Q: What are we starting from? The target is a BlaI/MecI/CopY family transcriptional regulator from Enterococcus sp. HY326: MDRLTKRERQILEVFWRTNQPLSIADVIEQDPDLNKNTVAAVVKKLFVNNLLEIGGIGYNKTALTRQYLPTISEEQFIAQEMSQDSLSKLVTNFIDTTKDMESLNELEKQILERKKLIKKDRN

The binder is a nanobody: EVQLQASGGGLVQAGGSLRLSCAASRSISSFLYMGWYRQAPGKQRELVASITRSGTIYYPDSVKGRFAISRDNAENTVYLQMNSLKPEDTAVYYCNTADRRFRQFWGQGTQVTVSS

Structure prediction before any mutation:
Amino acid sequence: MDRLTKRERQILEVFWRTNQPLSIADVIEQDPDLNKNTVAAVVKKLFVNNLLEIGGIGYNKTALTRQYLPTISEEQFIAQEMSQDSLSKLVTNFIDTTKDMESLNELEKQILERKKLIKKDRN
Amino acid sequence: EVQLQASGGGLVQAGGSLRLSCAASRSISSFLYMGWYRQAPGKQRELVASITRSGTIYYPDSVKGRFAISRDNAENTVYLQMNSLKPEDTAVYYCNTADRRFRQFWGQGTQVTVSS
């Protein structure tokens, strides 16, 4: 899925900010501007396109209700939409502006681990 | 038909640990998700851990940092590691899954009792 509509993005953001399995009814409760038919259609589209998965069940009175979780984080989704150049500039800006030494040390660790994996795959 | 066999419950002191197991009669890689639910007397069944097919994991705040779900596809088994147990964790614990047709399957419950 290369592009989401504004409404599709709005609904996916409900899942990202709540961090719990949500049914269609739960999404509407979190964002009352949304109508049921729109939410149902969008959730189905997101599920078919593998942006949502089943992550649990709940009850609506006596009926079992599907609950969904996103397959990727908001960060991962945004990164997929960025050019490699834009992503590189974003990372460079974070490195240049952060004052958090622990974050920098963790990034260094992850970079070194990734370089080891790349060298192993090339051999 | 999917059969789920839950085990590992028992009596434990507060602060202790237990590991629950849920063995499936069929490959767990074919399930839409695997979940652990619990139910205390007079309360509704609640989700305490879930892992999706892609590996997305969820915990409610009440157990986050204390419980860990994992799966072993080779053994067709899903685990719930429960650490730093509290008396309020006392409940019957159930494992649950769904197939591609959204049919639900539940294990028999296993009792977890946490004494103070």

A: The site centers on the target's strand from Glu53 to Ile57, with Phe47, Arg66, Leu69 to Thr71 and the loop from Asn19 to Pro21 nearby. The nanobody meets it with all three CDRs and some framework residues. Numbering runs sequentially along each chain, without an antibody scheme. All structures and binding changes here are computational predictions, not observations.

Q: With the starting design as the reference, what does S30T/Q104N do?

A: Binder Ser30 in CDR1 has no stable contact, while Gln104 in CDR3 rests against target Ile57 and Leu64. The mutant is predicted to bind better and becomes the reference. Thr30 makes no stable contact either, and Asn104 keeps only Ile57. The contacts don't explain the gain, and neither substitution can be credited alone.

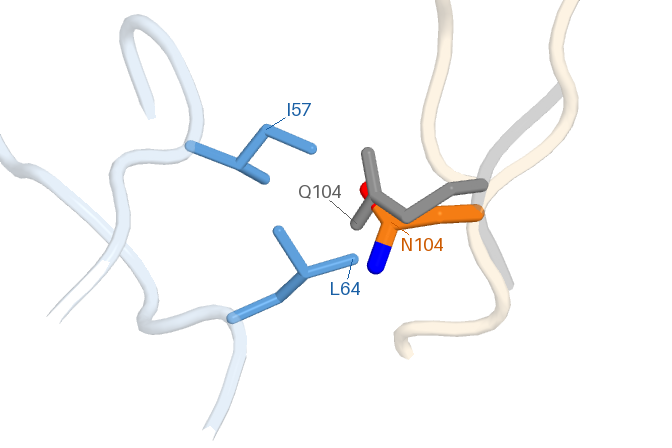
Q104N beside target Ile57 and Leu64, with the old side chain gray, the new one orange and target residues blue. Only one of the repeated predictions is pictured each time, with dashes for its possible hydrogen bonds; some don't hold up in repeat predictions, and the text doesn't count them.

Q: What about T52D?

A: Binder Thr52 in CDR2 hydrogen-bonds to target Glu53 and lies against both it and Leu69. Predicted binding is far weaker, and no reliable bound arrangement emerges. Aspartate probably brings a negative charge too near Glu53, while also giving up threonine's methyl group.

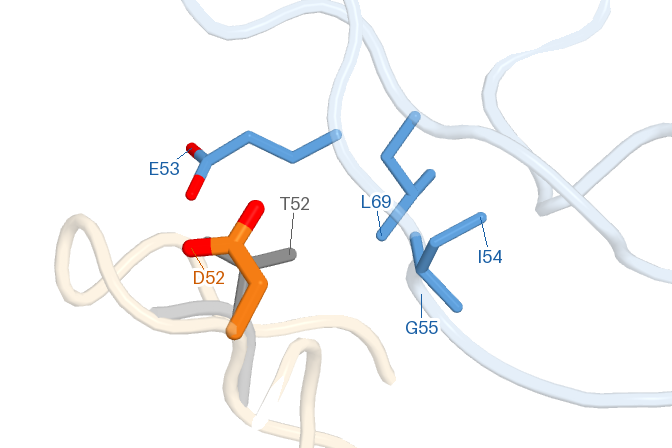
T52D laid onto the reference pose, near target Glu53 and Leu69.

Q: How does Y33R fare?

A: Binder Tyr33 in CDR1 lies across target Ile54, Gly55 and Gly56. This mutant scores far below the reference and cannot be placed with confidence. The two glycines leave a stretch of backbone exposed, which likely suits a flat ring better than a flexible, charged chain.

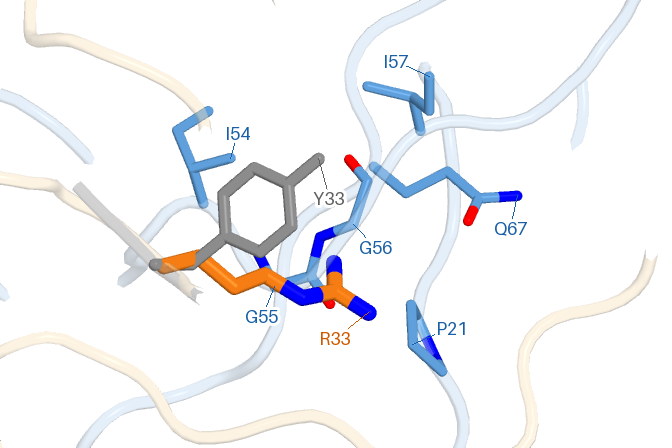
Y33R laid onto the reference pose, along target Ile54 to Ile57.

Q: And S50T/Y58E, both in CDR2?

A: Binder Ser50 hydrogen-bonds to the backbone of target Gly55, and binder Tyr58 leans on target Gln20 and Pro21. The pair is predicted to bind far worse, with no dependable pose. An added methyl might crowd the backbone hydrogen bond, or glutamate might be a poor partner for proline, but this mutant cannot separate the two.

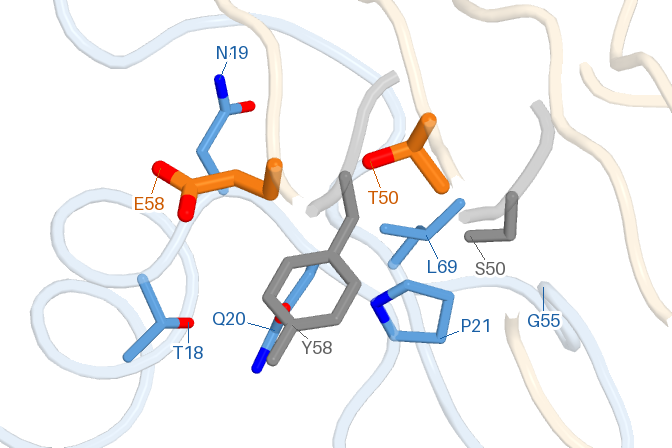
S50T/Y58E with target Gln20, Pro21, Gly55 and nearby residues.

Q: What happens with Y33K/N104Q?

A: Binder Tyr33 covers target Ile54 to Gly56, and binder Asn104 touches target Ile57. Predicted binding is much weaker, and the placement is uncertain. Gln104 only restores the starting residue, so lysine is the likelier cause, consistent with the result for arginine at position 33.

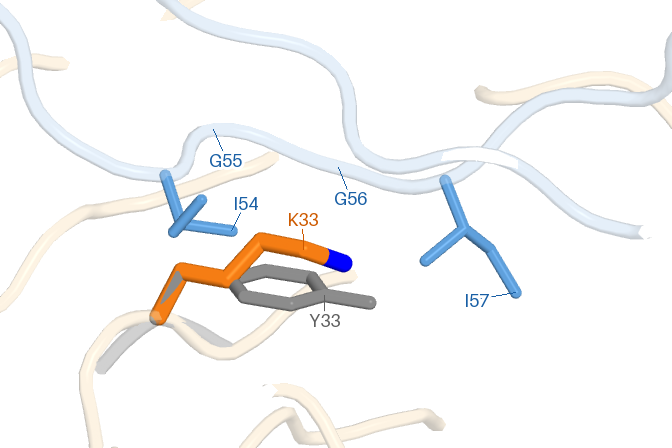
Y33K laid onto the reference pose, beside target Ile54 to Ile57.

Q: What does Y58D do on its own?

A: It removes the binder ring that meets target Gln20 and Pro21. The mutant scores far below the reference and yields no trustworthy complex. A short, charged side chain presumably cannot replace the ring's packing against proline, which suggests that Y58E could have been enough to harm the earlier pair.

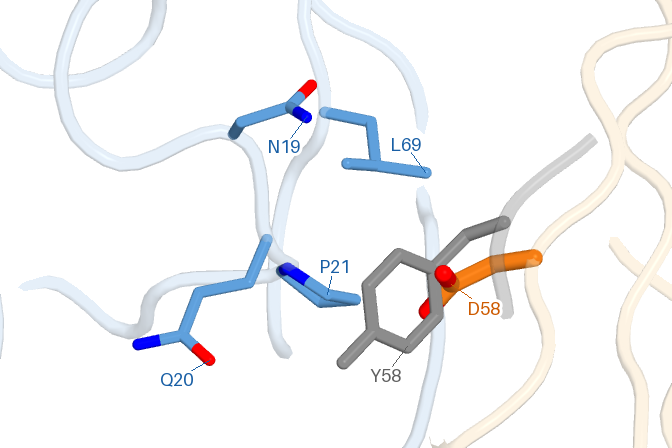
Y58D with target Asn19, Gln20, Pro21 and Leu69.

Q: How about F102Y?

A: Binder Phe102 in CDR3 sits against target Phe47, Ile54 and Arg66. The mutant is predicted to bind worse. Tyr102 retains Phe47 and Arg66 but loses Ile54, perhaps because the ring shifts to accommodate a hydroxyl in a largely nonpolar patch.

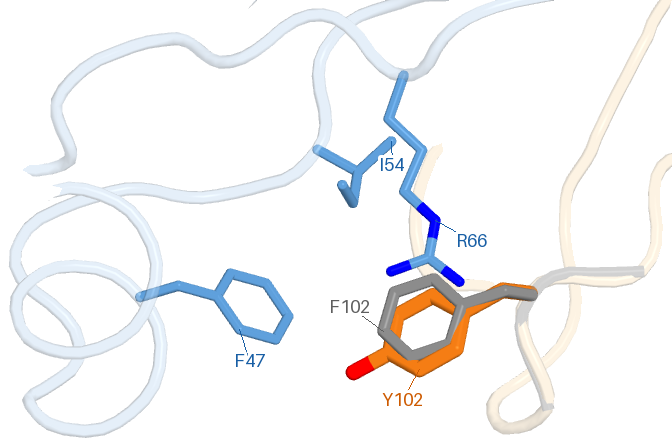
F102Y among target Phe47, Ile54 and Arg66.

Q: And Y33F?

A: This takes the hydroxyl off the binder ring covering target Ile54 to Gly56. Predicted binding is about the same, so the reference keeps tyrosine. Phe33 holds those contacts and adds target Ile57, while binder Tyr37 and Asn104 lose their packing against that residue. The ring appears to matter much more than its hydroxyl.

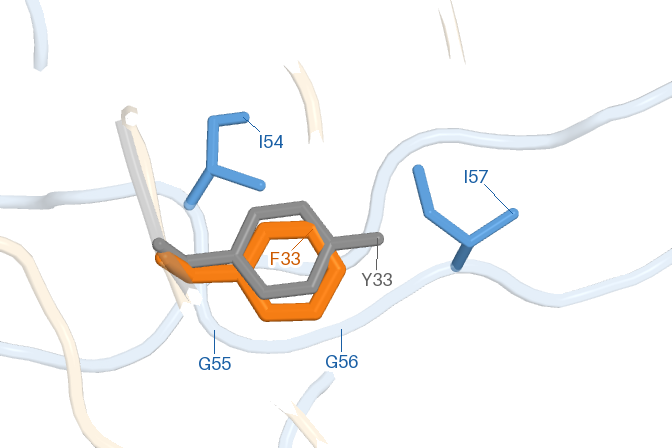
Y33F along target Ile54, Gly55, Gly56 and Ile57.

Q: What about its neighbor, with L32F?

A: Binder Leu32 in CDR1 contacts target Ile54. The mutant scores below the reference. Phe32 reaches target Phe47 as well as Ile54, but binder Tyr37 stops packing against target Ile57. The bulkier ring may shift how the nanobody sits, so an extra contact need not be a net gain.

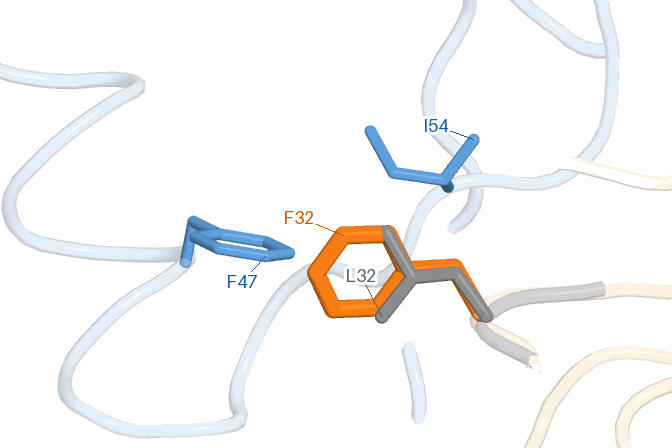
L32F beside target Phe47 and Ile54.

Q: What comes of Y58V/F102D?

A: Binder Tyr58 meets target Gln20 and Pro21, and binder Phe102 meets target Phe47, Ile54 and Arg66. Predicted binding is weaker. Val58 touches target Pro21 and Leu69, while Asp102 keeps only Arg66, forming a salt bridge. Elsewhere, binder Leu47 gains target Pro21, and binder Tyr37 loses its packing against target Ile57. The new charge pair apparently does not make up for losing two aromatic rings.

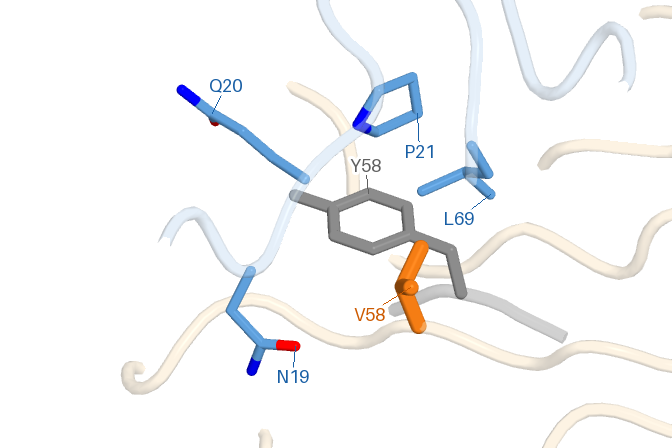
Y58V with target Asn19, Gln20, Pro21 and Leu69.

Q: And Y33Q/Y58I?

A: These replace the binder tyrosines lying on target Ile54 to Gly56 and on target Gln20 and Pro21. The mutant is predicted to bind far worse. Gln33 loses Gly55, while Ile58 touches target Pro21, Gly55 and Leu69. Binder Gln44 picks up target Tyr59, and binder Thr52 loses Leu69. The result fits a need for a ring at position 33, though either substitution could contribute.

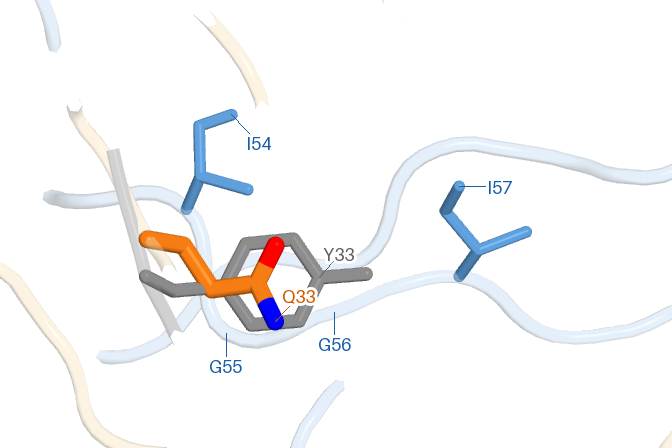
Y33Q along target Ile54 to Ile57.

Q: What does T52Y do?

A: Binder Thr52 sits against target Glu53 and Leu69, hydrogen-bonded to the glutamate. With tyrosine, the mutant scores far below the reference, and its position on the target is unresolved. Tyrosine has a hydroxyl too, but carries it much farther out, on a ring that is probably too large for the space.

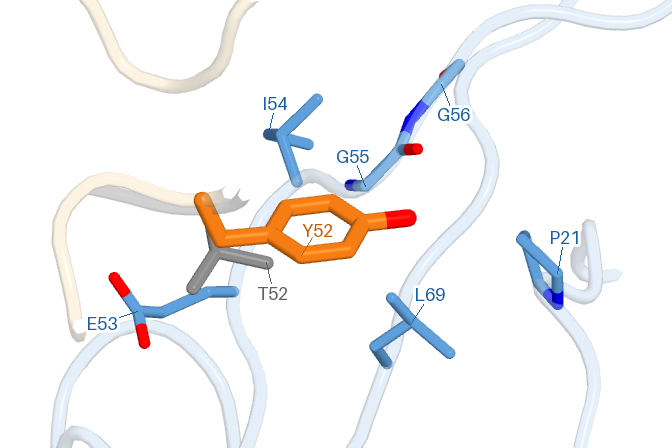
T52Y laid onto the reference pose, near target Glu53 to Gly56, Pro21 and Leu69.

Q: How does T56I fare?

A: Binder Thr56 in CDR2 only grazes target Glu53, Leu69, Pro70 and Thr71. Predicted binding is stronger, and this mutant becomes the reference. Ile56 settles against Thr71, although binder Tyr37 loses its packing against target Ile57. A larger nonpolar side chain probably fills a gap that threonine leaves open.

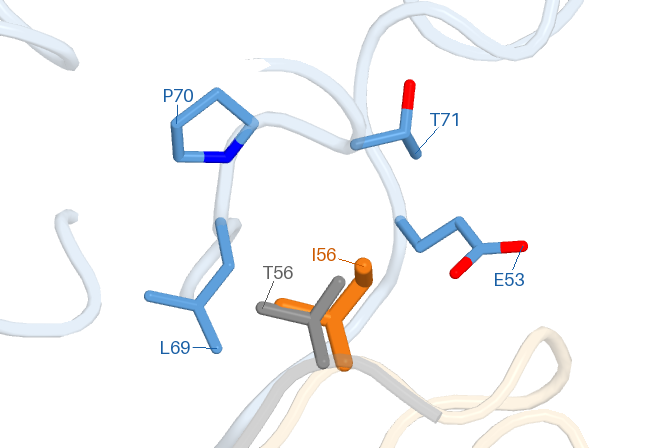
T56I with target Glu53, Leu69, Pro70 and Thr71.

Q: What about T52Q on that background?

A: Binder Thr52 still has its hydrogen bond to target Glu53 and its packing against Glu53 and Leu69. The mutant is predicted to bind much worse. Gln52 touches both residues but lacks the hydrogen bond. Taken with aspartate and tyrosine, this suggests that the position needs a compact side chain with a precisely placed hydroxyl.

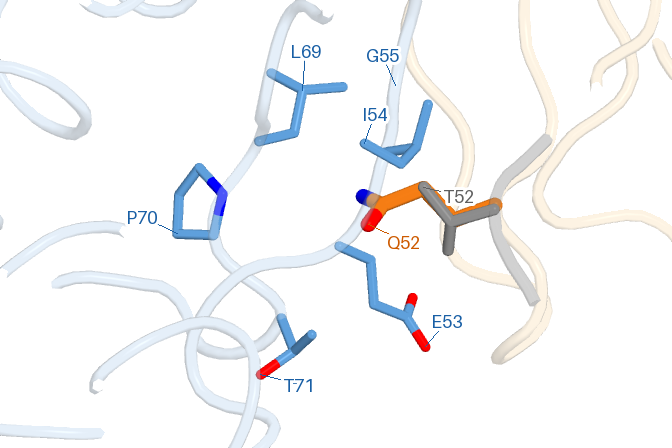
T52Q near target Glu53 to Gly55 and Leu69 to Thr71.

Q: And R53Y?

A: Binder Arg53 in CDR2 makes only glancing contact with target Glu53. The mutant scores about level with the reference and is not carried forward. Tyr53 is just as marginal a contact. Despite their opposite charges, the arginine and glutamate seem to contribute little as a pair.

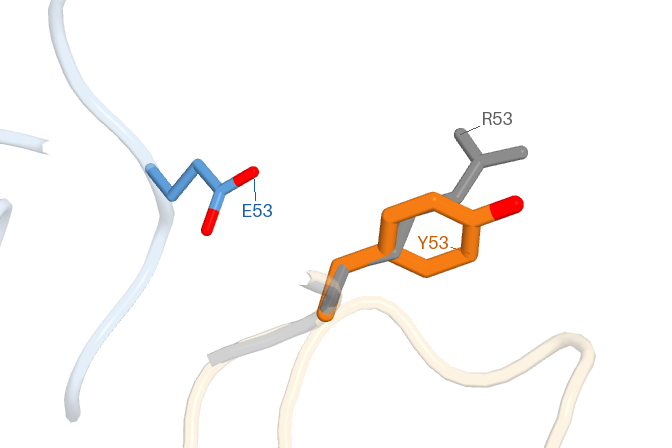
R53Y beside target Glu53.

Q: What happens with S54T/F102Y?

A: Binder Ser54 in CDR2 hydrogen-bonds to target Glu53 through both backbone and side chain, while binder Phe102 contacts target Phe47, Ile54 and Arg66. Predicted binding is weaker. Thr54 preserves that bonding and adds packing against Glu53, but Tyr102 retains only Arg66. Binder Thr52 also loses target Leu69, and binder Asn104 loses target Ile57. F102Y alone is unfavorable and may explain this result, leaving the effect of S54T unknown.

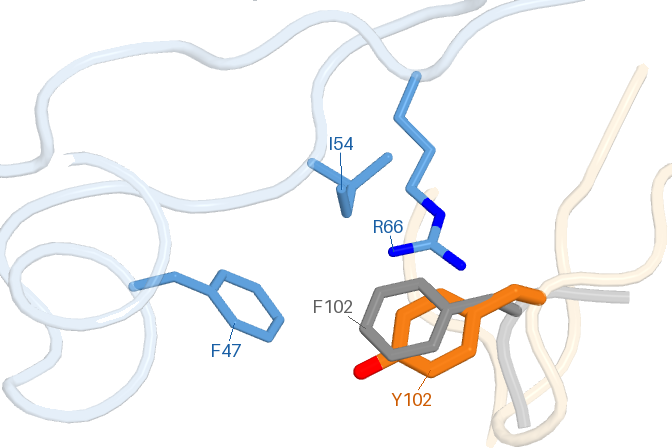
F102Y with target Phe47, Ile54 and Arg66.

Q: How about L32I/N96I?

A: Binder Leu32 rests on target Ile54, and binder Asn96 in CDR3 just brushes target Ile57. The mutant scores below the reference. Ile32 keeps Ile54 and Ile96 now packs against Ile57, while binder Thr52 loses target Leu69. The branched side chains may nudge the interface out of line, but the contacts don't establish which substitution is responsible.

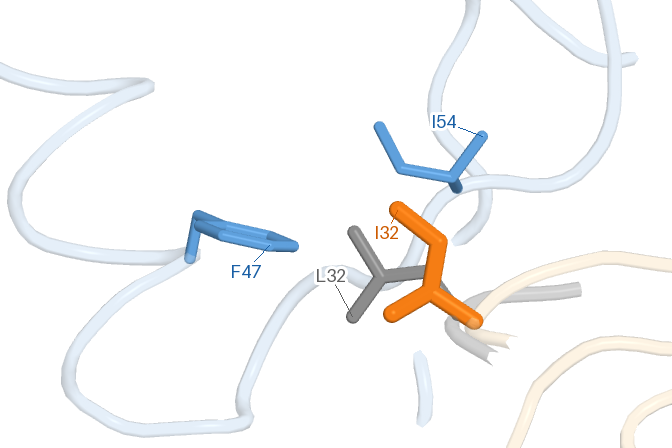
L32I beside target Phe47 and Ile54.

Q: What does A98M do?

A: Binder Ala98 in CDR3 has no lasting contact with the target. The mutant is predicted to bind better and becomes the reference. Met98 reaches target Ile54 and Arg66, while binder Phe102 gives up Ile54. The long, flexible side chain likely fills space that alanine cannot, sharing this patch with the phenylalanine.

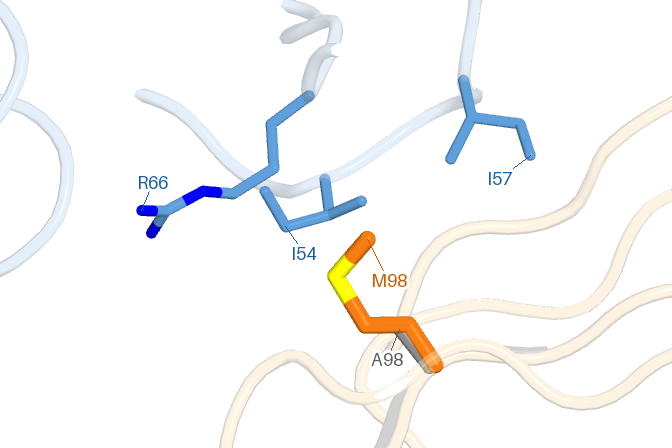
A98M with target Ile54, Ile57 and Arg66.

Q: Which design comes out best overall?

A: The one carrying S30T/T56I/A98M/Q104N, which is predicted to bind far better than the start and has a confidently modelled interface. Its sequence is: EVQLQASGGGLVQAGGSLRLSCAASRSISTFLYMGWYRQAPGKQRELVASITRSGIIYYPDSVKGRFAISRDNAENTVYLQMNSLKPEDTAVYYCNTMDRRFRNFWGQGTQVTVSS

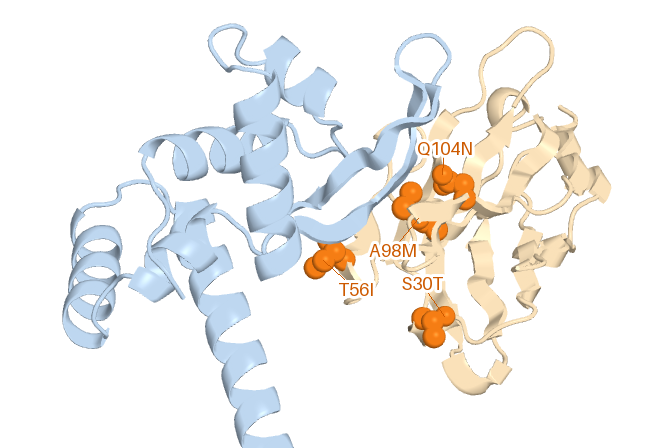
The final complex, with the target pale blue, the binder pale orange and side chains that differ from the start as orange spheres.

Q: So what does this target want from a binder?

A: The predictions favor close coverage of its Glu53 to Ile57 strand. That means an aromatic ring at binder position 33, tyrosine or phenylalanine, over the target's glycines. It also means small hydroxyl side chains facing target Glu53, especially binder Thr52, supported by Ser54. In the best design, binder Ser50 and Tyr37 hydrogen-bond to the strand's backbone, and binder Tyr37, Asn104 and Trp106 surround target Ile57, though none of these is varied alone.

Around that core, the predictions favor binder Tyr58 against target Pro21, binder Leu32 against target Ile54, and binder Phe102 against target Phe47 and Arg66. The gains traceable to single substitutions come from larger nonpolar side chains where there is little contact to begin with: isoleucine at binder position 56 and methionine at 98.

On the binder, they disfavor positive charge at 33, negative charge at 52 or 58, longer side chains at 52, phenylalanine at 32 and an added hydroxyl at 102. Filling gaps beside the core looks more promising than replacing the residues that already form it.